# Nanobody side chains at the surface of SsgA

The target, sporulation protein SsgA from Amycolatopsis: MSEYVLPPSGPGGGAGYSTCSHPMDFAVLCVVNGRAEVRGHFSYDSRDPYTVRAFFAQGEDDFVEWVFGRDLLADGLLRPAGHGDIRIRPSSDDHALIVIELTSPFGTAVLAAPRQALEEFLACAAEIVPFGEEHRLLDWDSELERLLAGER

The starting nanobody: QVQLVESGGGLVQAGGSLRLSCAASRRLSDLSIVAWFRQAPGKEREFVAKINIAISYTTYGDSVKGRFTISRDNAEYLVYLQMDSLKPEDTAVYYCAASSSSYSGDYPESFDYWGQGTQVTVSS

Co-folded model of the target and the binder:
Amino acid sequence: MSEYVLPPSGPGGGAGYSTCSHPMDFAVLCVVNGRAEVRGHFSYDSRDPYTVRAFFAQGEDDFVEWVFGRDLLADGLLRPAGHGDIRIRPSSDDHALIVIELTSPFGTAVLAAPRQALEEFLACAAEIVPFGEEHRLLDWDSELERLLAGER
Amino acid sequence: QVQLVESGGGLVQAGGSLRLSCAASRRLSDLSIVAWFRQAPGKEREFVAKINIAISYTTYGDSVKGRFTISRDNAEYLVYLQMDSLKPEDTAVYYCAASSSSYSGDYPESFDYWGQGTQVTVSS
């Protein structure tokens, strides 16, 4: 029996791409019988430079993945951001917490995440691809075409 | 609605320094990116530097890396551009720009708010 192991904090990657990961515990809000923490992590991959992925424990051996904009996460650290299934905002009760509201057909989950962990994660991601420069990674096919054209 | 006001421009000899200030009419936490652009006569606006407000991450144009530094004030209304080792090629009108979205790039169309600009002239 293998246990799911959370990725270590910080940079990673493979040939031609880079990643960042950051494990963290989320407090579940809007739950009647006290607060359980949910294990999870955030992940960034330079091959999909506009997005971040959040993974939340669903049970002992399983995680649910949510995908949303990196800019949405960054804006949510400052003020309420998002309009649809994912809304992110600073906690009005504790500045050290960021509220993440996730809506599905089965209901809404409200989680609190540590601000500092999200800031560390975004800083790691920004070192790989600075905000606003994501388009440079998506120009790879154009660069290859330019090089191939030059060999003609 | 955000108003931006630049100050600190002027005439300086090559090799000298200037510090520009950008005063925002709202707290910086109401913005996501603050940037400096410049425009020399007959040229298009050129990206100089930007700062992501949420995480204080800074980015620079290639022509100014190592000479210019963007920073922000603790009072959360001011952004600075420290310009060192100035060259005649740095002569331009410098503009402060801001966006309420973190996806703003290094091109002018990404920015929602603009100041009126301040002239910097570097004499040889």

The site on the target includes the helical residues Asp71, Ala74, Asp75, Leu77 and Leu78, with Arg79 in the adjoining loop. A second helical stretch runs from Glu119 to Glu127, followed by a loop from Pro130 to Glu133, then His135 and Arg136. The nanobody's CDR1 lies against Asp75 and Arg79, CDR2 spans both helical stretches, and CDR3 reaches Asp71, Asp75, Phe131 and Arg136. Numbering is sequential along each chain and follows no antibody scheme.

Nothing here is measured in a laboratory: every structure and every effect on binding is a computed prediction. Each mutant is built on, and compared with, the working design, meaning the best one so far.

## 1. Position 102 in CDR3

Q: The binder's Ser102 rests against the target's Asp71 and Phe131 and hydrogen-bonds to Asp75 through both side chain and backbone. Is phenylalanine in place of Ser102 likely to harm binding?

A: Yes, it is predicted to be very harmful. No reliable pose emerges, so there are no new contacts to inspect. Losing the hydroxyl's bond to Asp75 may be more than this particular design can absorb. Ser102 stays.

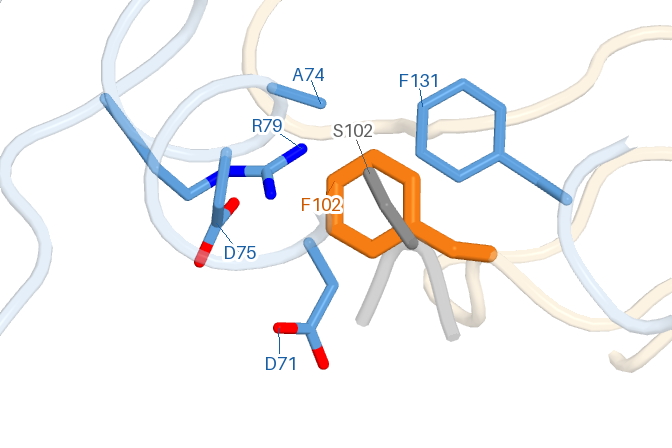
Phenylalanine in place of Ser102 near the target's Asp71, Asp75 and Phe131, with the old side chain gray, the new one orange and target residues blue. Throughout, dashed lines are the polar contacts of just the one model drawn; the description keeps to bonds found in a majority of the models.

## 2. Position 52 in CDR2

Q: The binder's Asn52 only grazes the target's Phe131. What is isoleucine in place of Asn52 likely to do to binding?

A: Likely enhance it. Ile52 packs against Phe131, and a compact hydrocarbon side chain probably suits that ring better than a polar amide does. Ile52 joins the working design.

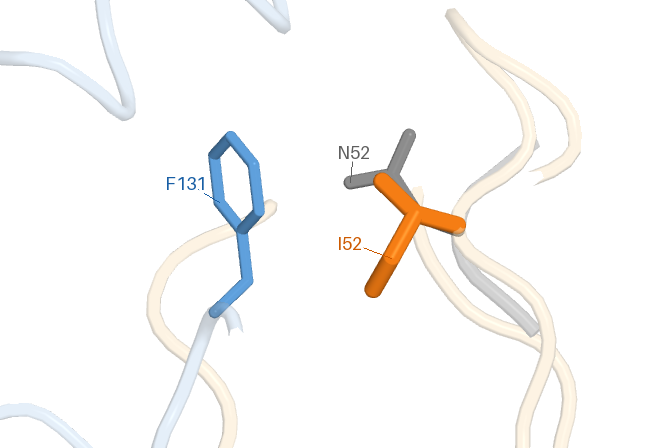
Isoleucine in place of Asn52, with the target's Phe131.

## 3. Position 50 in CDR2

Q: The binder's Lys50 hydrogen-bonds to the backbone of the target's Phe131. Is the mutant with methionine in place of Lys50 better, worse or the same as the working design?

A: Far worse in the prediction, with no dependable docking. Methionine has similar reach, but no charge and no side-chain hydrogen-bond donor, which suggests that the amino tip is what counts. Lys50 stays.

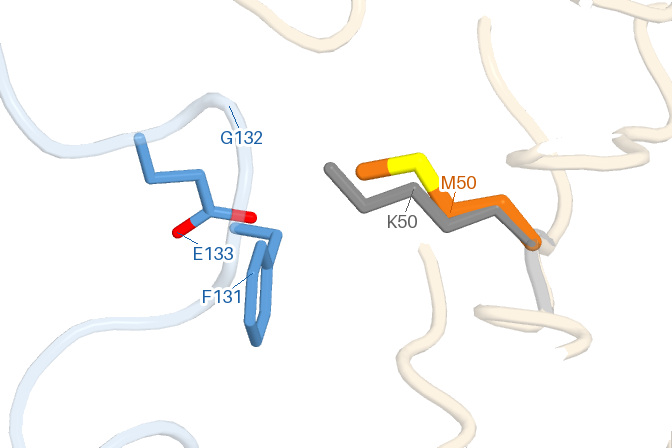
Methionine in place of Lys50, laid onto the working design's pose, with the target's Phe131, Gly132 and Glu133.

## 4. Positions 55 and 101

Q: The binder's Ile55 packs against the target's Glu119 and Leu122, while Ser101 brushes Asp71 and Asp75. With valine in place of Ile55 and arginine in place of Ser101, what happens to binding?

A: Predicted binding falls sharply, and the pose becomes uncertain. Valine may be too short to reach the helix, or arginine too bulky despite the acids nearby. The two effects cannot be separated, and neither change is kept.

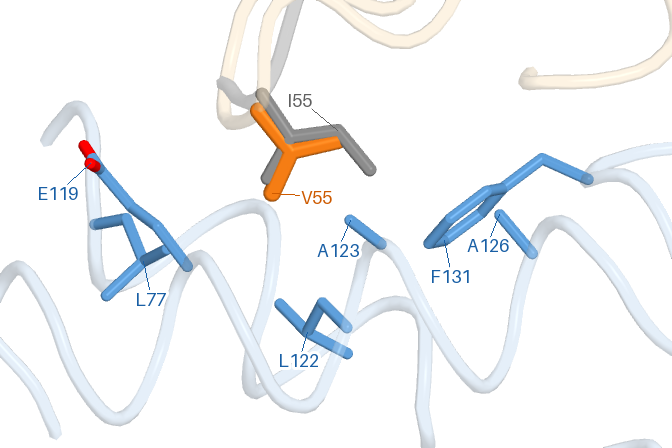
Valine in place of Ile55, with target residues including Glu119, Leu122 and Ala123.

## 5. Positions 32 and 52

Q: In CDR1, the binder's Ser32 hydrogen-bonds to the target's Asp75 and Arg79; in CDR2, Ile52 lies against Phe131. Tell me what aspartate in place of both Ser32 and Ile52 does to affinity.

A: It greatly lowers predicted affinity, leaving no trustworthy pose. Asp32 could be repelled by Asp75, and Asp52 would put a charge against a hydrophobic ring. Either or both may be responsible, and both are discarded.

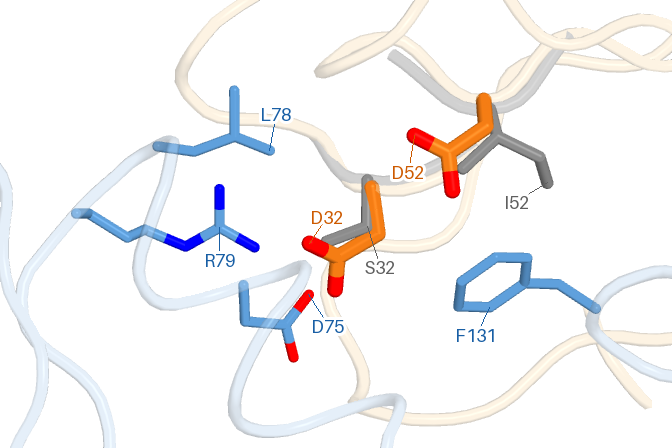
Aspartate in place of Ser32 and Ile52, laid onto the working design's pose, with the target's Asp75, Arg79 and Phe131.

## 6. Position 102 in CDR3

Q: The binder's Ser102 still touches the target's Asp71 and Phe131 and hydrogen-bonds to Asp75. What does phenylalanine in place of Ser102 do to the affinity of the current working design?

A: It raises predicted affinity. Phe102 packs against the target's Asp71, Ala74, Asp75 and Phe131, and forms a backbone-to-backbone hydrogen bond with Gly132. Elsewhere, the binder's Lys50 gains a salt bridge to Glu133, and Tyr103 trades packing on Asp71 for a hydrogen bond. Tyr57 gains contact with Ala123 but loses its bond to the Ala126 backbone, and Ser32 lets go of Asp75.

The only difference from mutant 1 is Ile52, which may steady the binder against Phe131 enough for the ring to settle in. The same change can fare very differently in another background. Phe102 is carried forward.

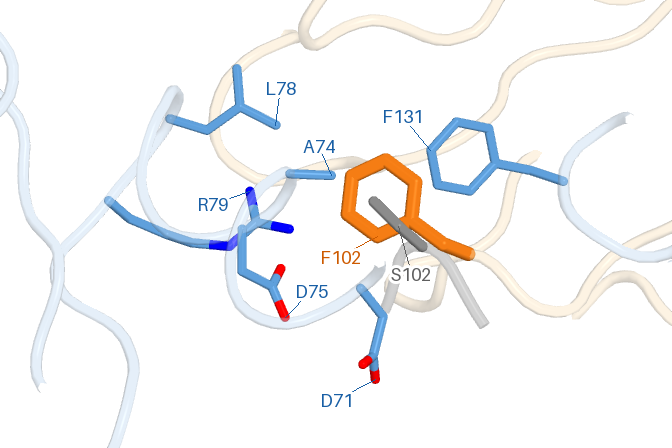
Phenylalanine in place of Ser102, with target residues including Asp71, Ala74, Asp75 and Phe131.

## 7. Position 103 in CDR3

Q: The binder's Tyr103 leans on the target's Tyr50 and hydrogen-bonds to Asp71. Is serine in place of Tyr103 likely to harm binding?

A: No, it is likely beneficial. Ser103 makes only glancing contact with the target's Asp71 and Gly132, so the contacts do not explain the gain. Perhaps a second large ring beside Phe102 strains the loop. Ser103 joins the working design.

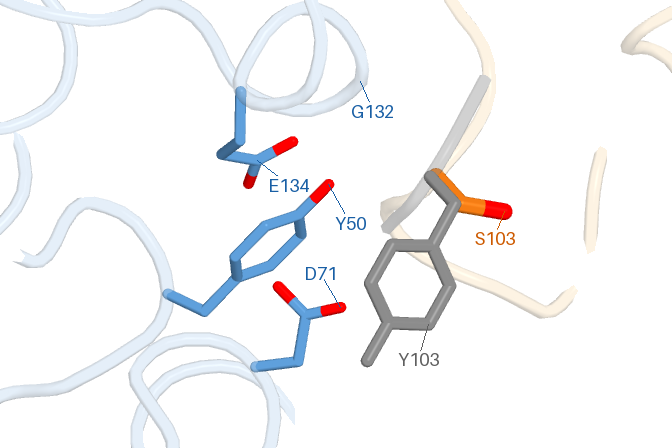
Serine in place of Tyr103, with target residues including Tyr50, Asp71 and Gly132.

## 8. Position 53 in CDR2

Q: The binder's Ile53 packs against the target's Leu78. What is leucine in place of Ile53 likely to do to binding?

A: Likely diminish it. Leu53 hardly reaches Leu78. The two side chains are isomers, so the difference is probably shape, with isoleucine's branch near the backbone fitting this spot better. Ile53 stays.

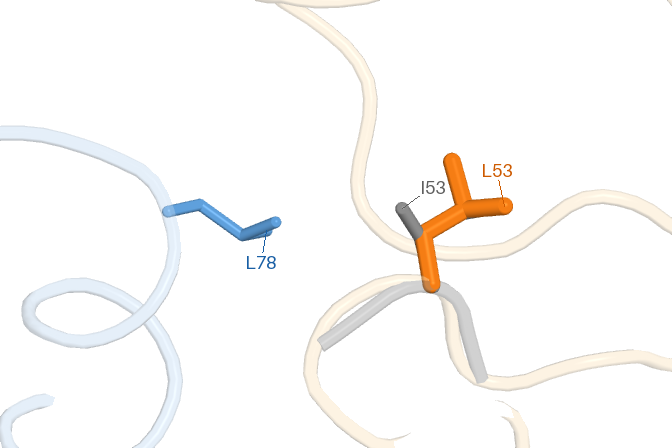
Leucine in place of Ile53, with the target's Leu78.

## 9. Positions 29 and 104

Q: The backbone of the binder's Ser29 hydrogen-bonds to the target's Arg79, and Ser104 lightly touches Phe131 and Gly132. With phenylalanine in place of Ser29 and valine in place of Ser104, is the mutant better, worse or the same?

A: It is predicted to be much worse, and no convincing complex forms. Both changes put larger, hydrophobic groups where serines sit, which could disturb either loop. Neither can be singled out, and both serines stay.

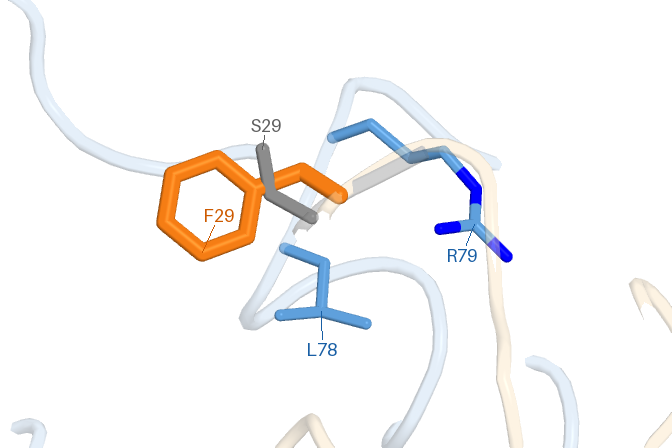
Phenylalanine in place of Ser29, with the target's Leu78 and Arg79.

## 10. Positions 106 and 111

Q: The binder's Asp106 forms a salt bridge with the target's Arg136 but sits near the like charge of Glu133. Phe111, also in CDR3, has no steady target contact. With threonine in place of Asp106 and tyrosine in place of Phe111, what happens to binding?

A: Predicted binding increases. Thr106 packs against Glu133, while Tyr111 still makes no lasting contact. Relief from repulsion may outweigh the lost salt bridge, but neither change is tested alone, so the credit belongs to the pair. Both are carried forward.

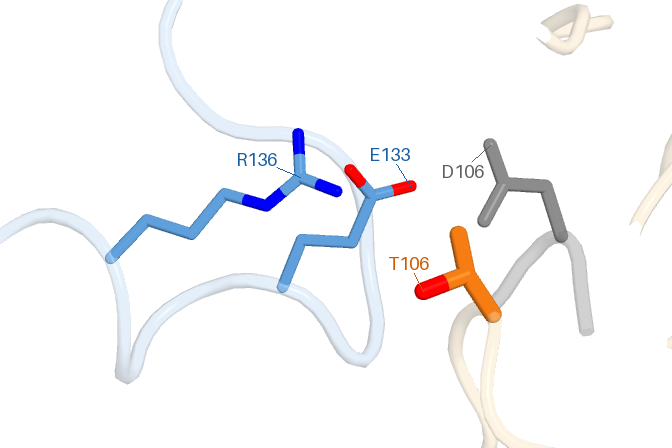
Threonine in place of Asp106, with the target's Glu133 and Arg136.

## 11. Position 102 in CDR3

Q: The binder's Phe102 now contacts the target's Asp71, Ala74, Asp75, Leu78 and Phe131, and its backbone bonds to that of Gly132. Tell me what proline in place of Phe102 does to affinity.

A: It lowers predicted affinity steeply. Pro102 keeps most of the packing but loses Leu78 and the Gly132 bond. The binder's Ser32 and Ser103 gain hydrogen bonds to Asp75 and Asp71, respectively, but the Lys50 salt bridge goes, as does the packing of Tyr57 on Ala123 and Thr106 on Glu133. Proline is shorter, more rigid and lacks a backbone NH, which probably alters how the loop sits. Phe102 stays.

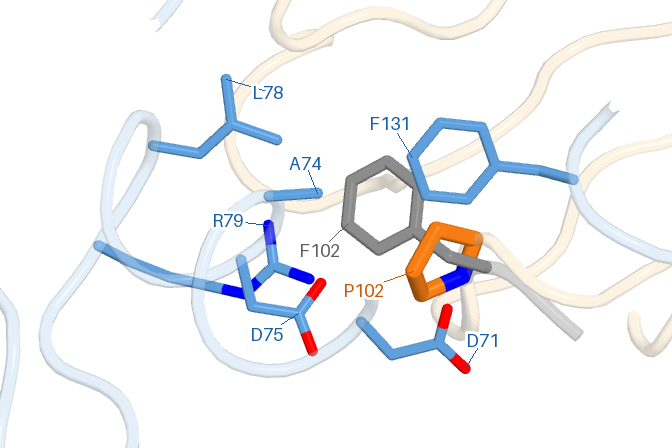
Proline in place of Phe102, with target residues including Asp71, Asp75, Leu78 and Phe131.

## 12. Position 107 in CDR3

Q: The binder's Tyr107 just brushes the target's His135. What does leucine in place of Tyr107 do to affinity?

A: It leaves predicted affinity about the same. Leu107 has no consistent target contact, suggesting that the ring contributes little to the interface. The working design keeps Tyr107.

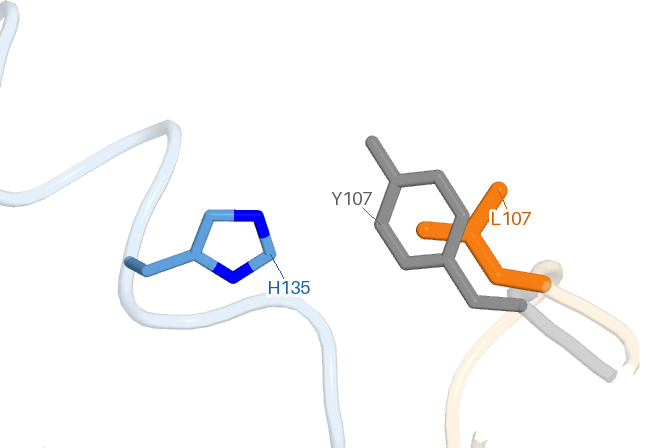
Leucine in place of Tyr107, with the target's His135.

## 13. Position 106 in CDR3

Q: The binder's Thr106 rests against the target's Glu133. Is asparagine in place of Thr106 likely to harm binding?

A: Yes, it is likely harmful. Asn106 keeps the packing and adds a hydrogen bond to Glu133, so the contacts alone do not account for the decline. Threonine's branched shape may suit the loop better than either asparagine or aspartate. Thr106 stays.

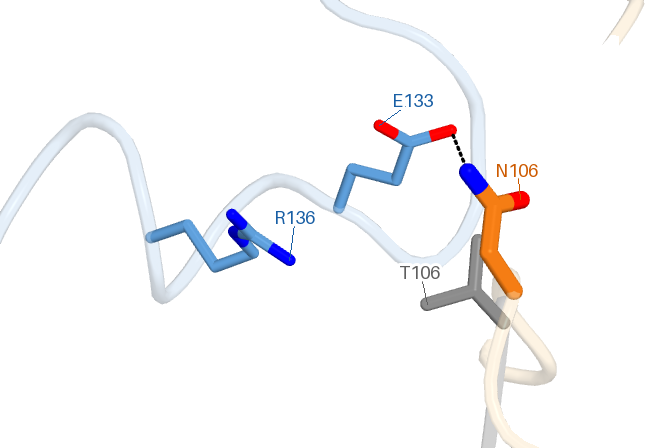
Asparagine in place of Thr106, with the target's Glu133 and Arg136.

## 14. Position 52 in CDR2

Q: The binder's Ile52 packs against the target's Phe131. What is tyrosine in place of Ile52 likely to do to binding?

A: Likely diminish it a great deal. Tyr52 still packs on Phe131 and even hydrogen-bonds to its backbone. However, the binder's Ile53 loses Leu78, Ala54 loses Ala74, and Thr106 loses Glu133. The larger ring probably pushes its neighbours away from the target. Ile52 stays.

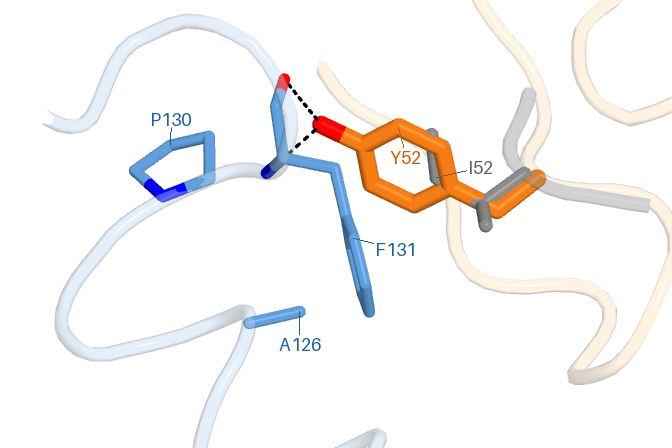
Tyrosine in place of Ile52, with the target's Ala126, Pro130 and Phe131.

## 15. Position 100 in CDR3

Q: The binder's Ser100 initially bonds to the target's Arg79 through its backbone, but in the working design it only skims that residue. Is the mutant with asparagine in place of Ser100 better, worse or the same?

A: About the same, as modelled. Asn100 touches Arg79 just as lightly, so this side chain seems to contribute little. Ser100 is retained.

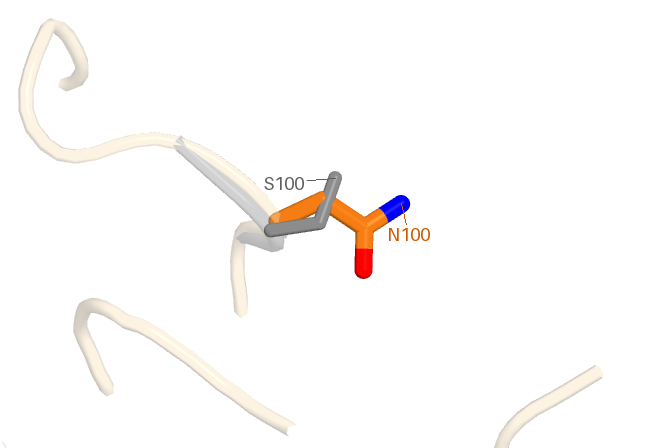
Asparagine in place of Ser100, with no target residue close enough to be drawn.

## 16. Position 103 in CDR3

Q: The binder's Ser103 grazes the target's Asp71 and Gly132. With asparagine in place of Ser103, what happens to binding?

A: Predicted binding stays roughly level. Asn103 makes the same faint contacts, consistent with a position that accepts modest polar side chains more readily than tyrosine. Ser103 stays.

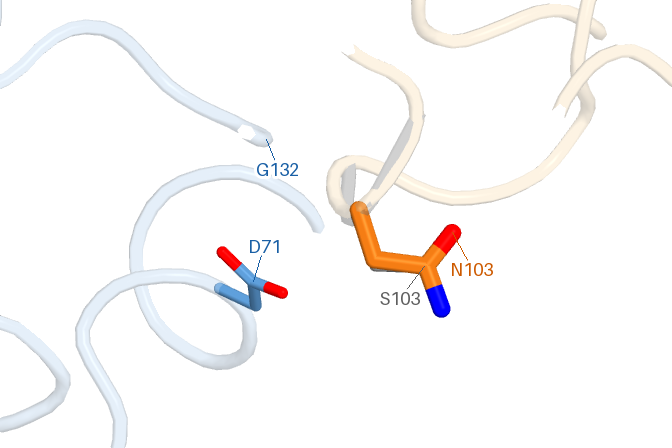
Asparagine in place of Ser103, with the target's Asp71 and Gly132.

## 17. Position 104 in CDR3

Q: The binder's Ser104 is only lightly in touch with the target's Phe131 and Gly132. Tell me what asparagine in place of Ser104 does to affinity.

A: It greatly lowers predicted affinity. Asn104 gains a backbone-to-backbone hydrogen bond with Gly132, but the binder's Ala54 loses Leu77, Phe102 loses Leu78, and Thr106 loses Glu133. A larger residue here may shift the whole binder. That would also fit the valine in mutant 9, although it comes with a second change. Ser104 stays.

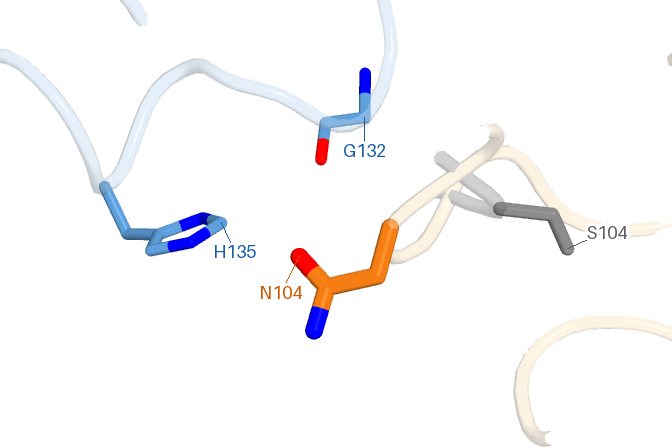
Asparagine in place of Ser104, with the target's Gly132 and His135.

## The resulting design

The best design overall is mutant 10, carrying Ile52, Phe102, Ser103, Thr106 and Tyr111. It is predicted to bind far better than the starting nanobody, and its interface is modelled with confidence.

Its sequence: QVQLVESGGGLVQAGGSLRLSCAASRRLSDLSIVAWFRQAPGKEREFVAKIIIAISYTTYGDSVKGRFTISRDNAEYLVYLQMDSLKPEDTAVYYCAASSSFSSGTYPESYDYWGQGTQVTVSS

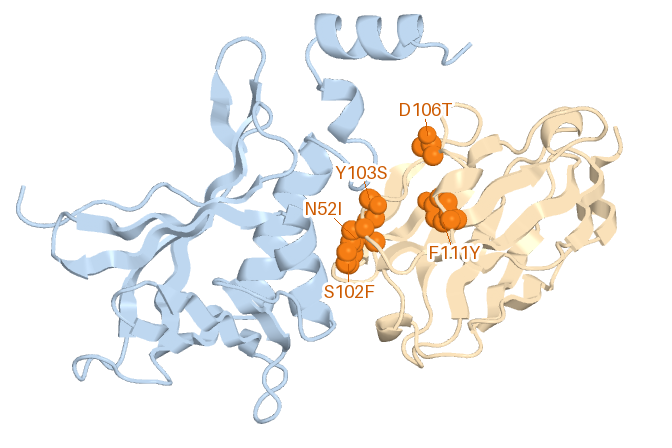
The whole final complex, with the target pale blue, the binder pale orange and the side chains that differ from the start as orange spheres.

## What SsgA wants from a binder

The predictions favor closely fitted hydrophobic side chains around the target's Leu78 and Phe131. On the binder, that means isoleucine at 52 and 53, and phenylalanine at 102 once Ile52 is present. The binder's Ala54, Ile55 and Tyr57 extend the packing across the helices, and Thr59 rests on the target's Pro130.

Polar contacts complete the interface. The binder's Lys50 supplies a positive, hydrogen-bonding tip for the target's Phe131 backbone and Glu133, while Ser29, Leu31 and Ser32 hold the target's Arg79. In CDR3, the predictions favor a modest polar residue at 103, serine at 104 and threonine at 106. Positions 100 and 107 tolerate the substitutions tried.

The predictions argue against methionine at binder position 50, tyrosine at 52, leucine at 53, proline at 102 and asparagine at 104 or 106. The paired aspartates at 32 and 52 also fare badly. An added hydrogen bond is no guarantee of improvement on this target, especially when the surrounding packing is lost.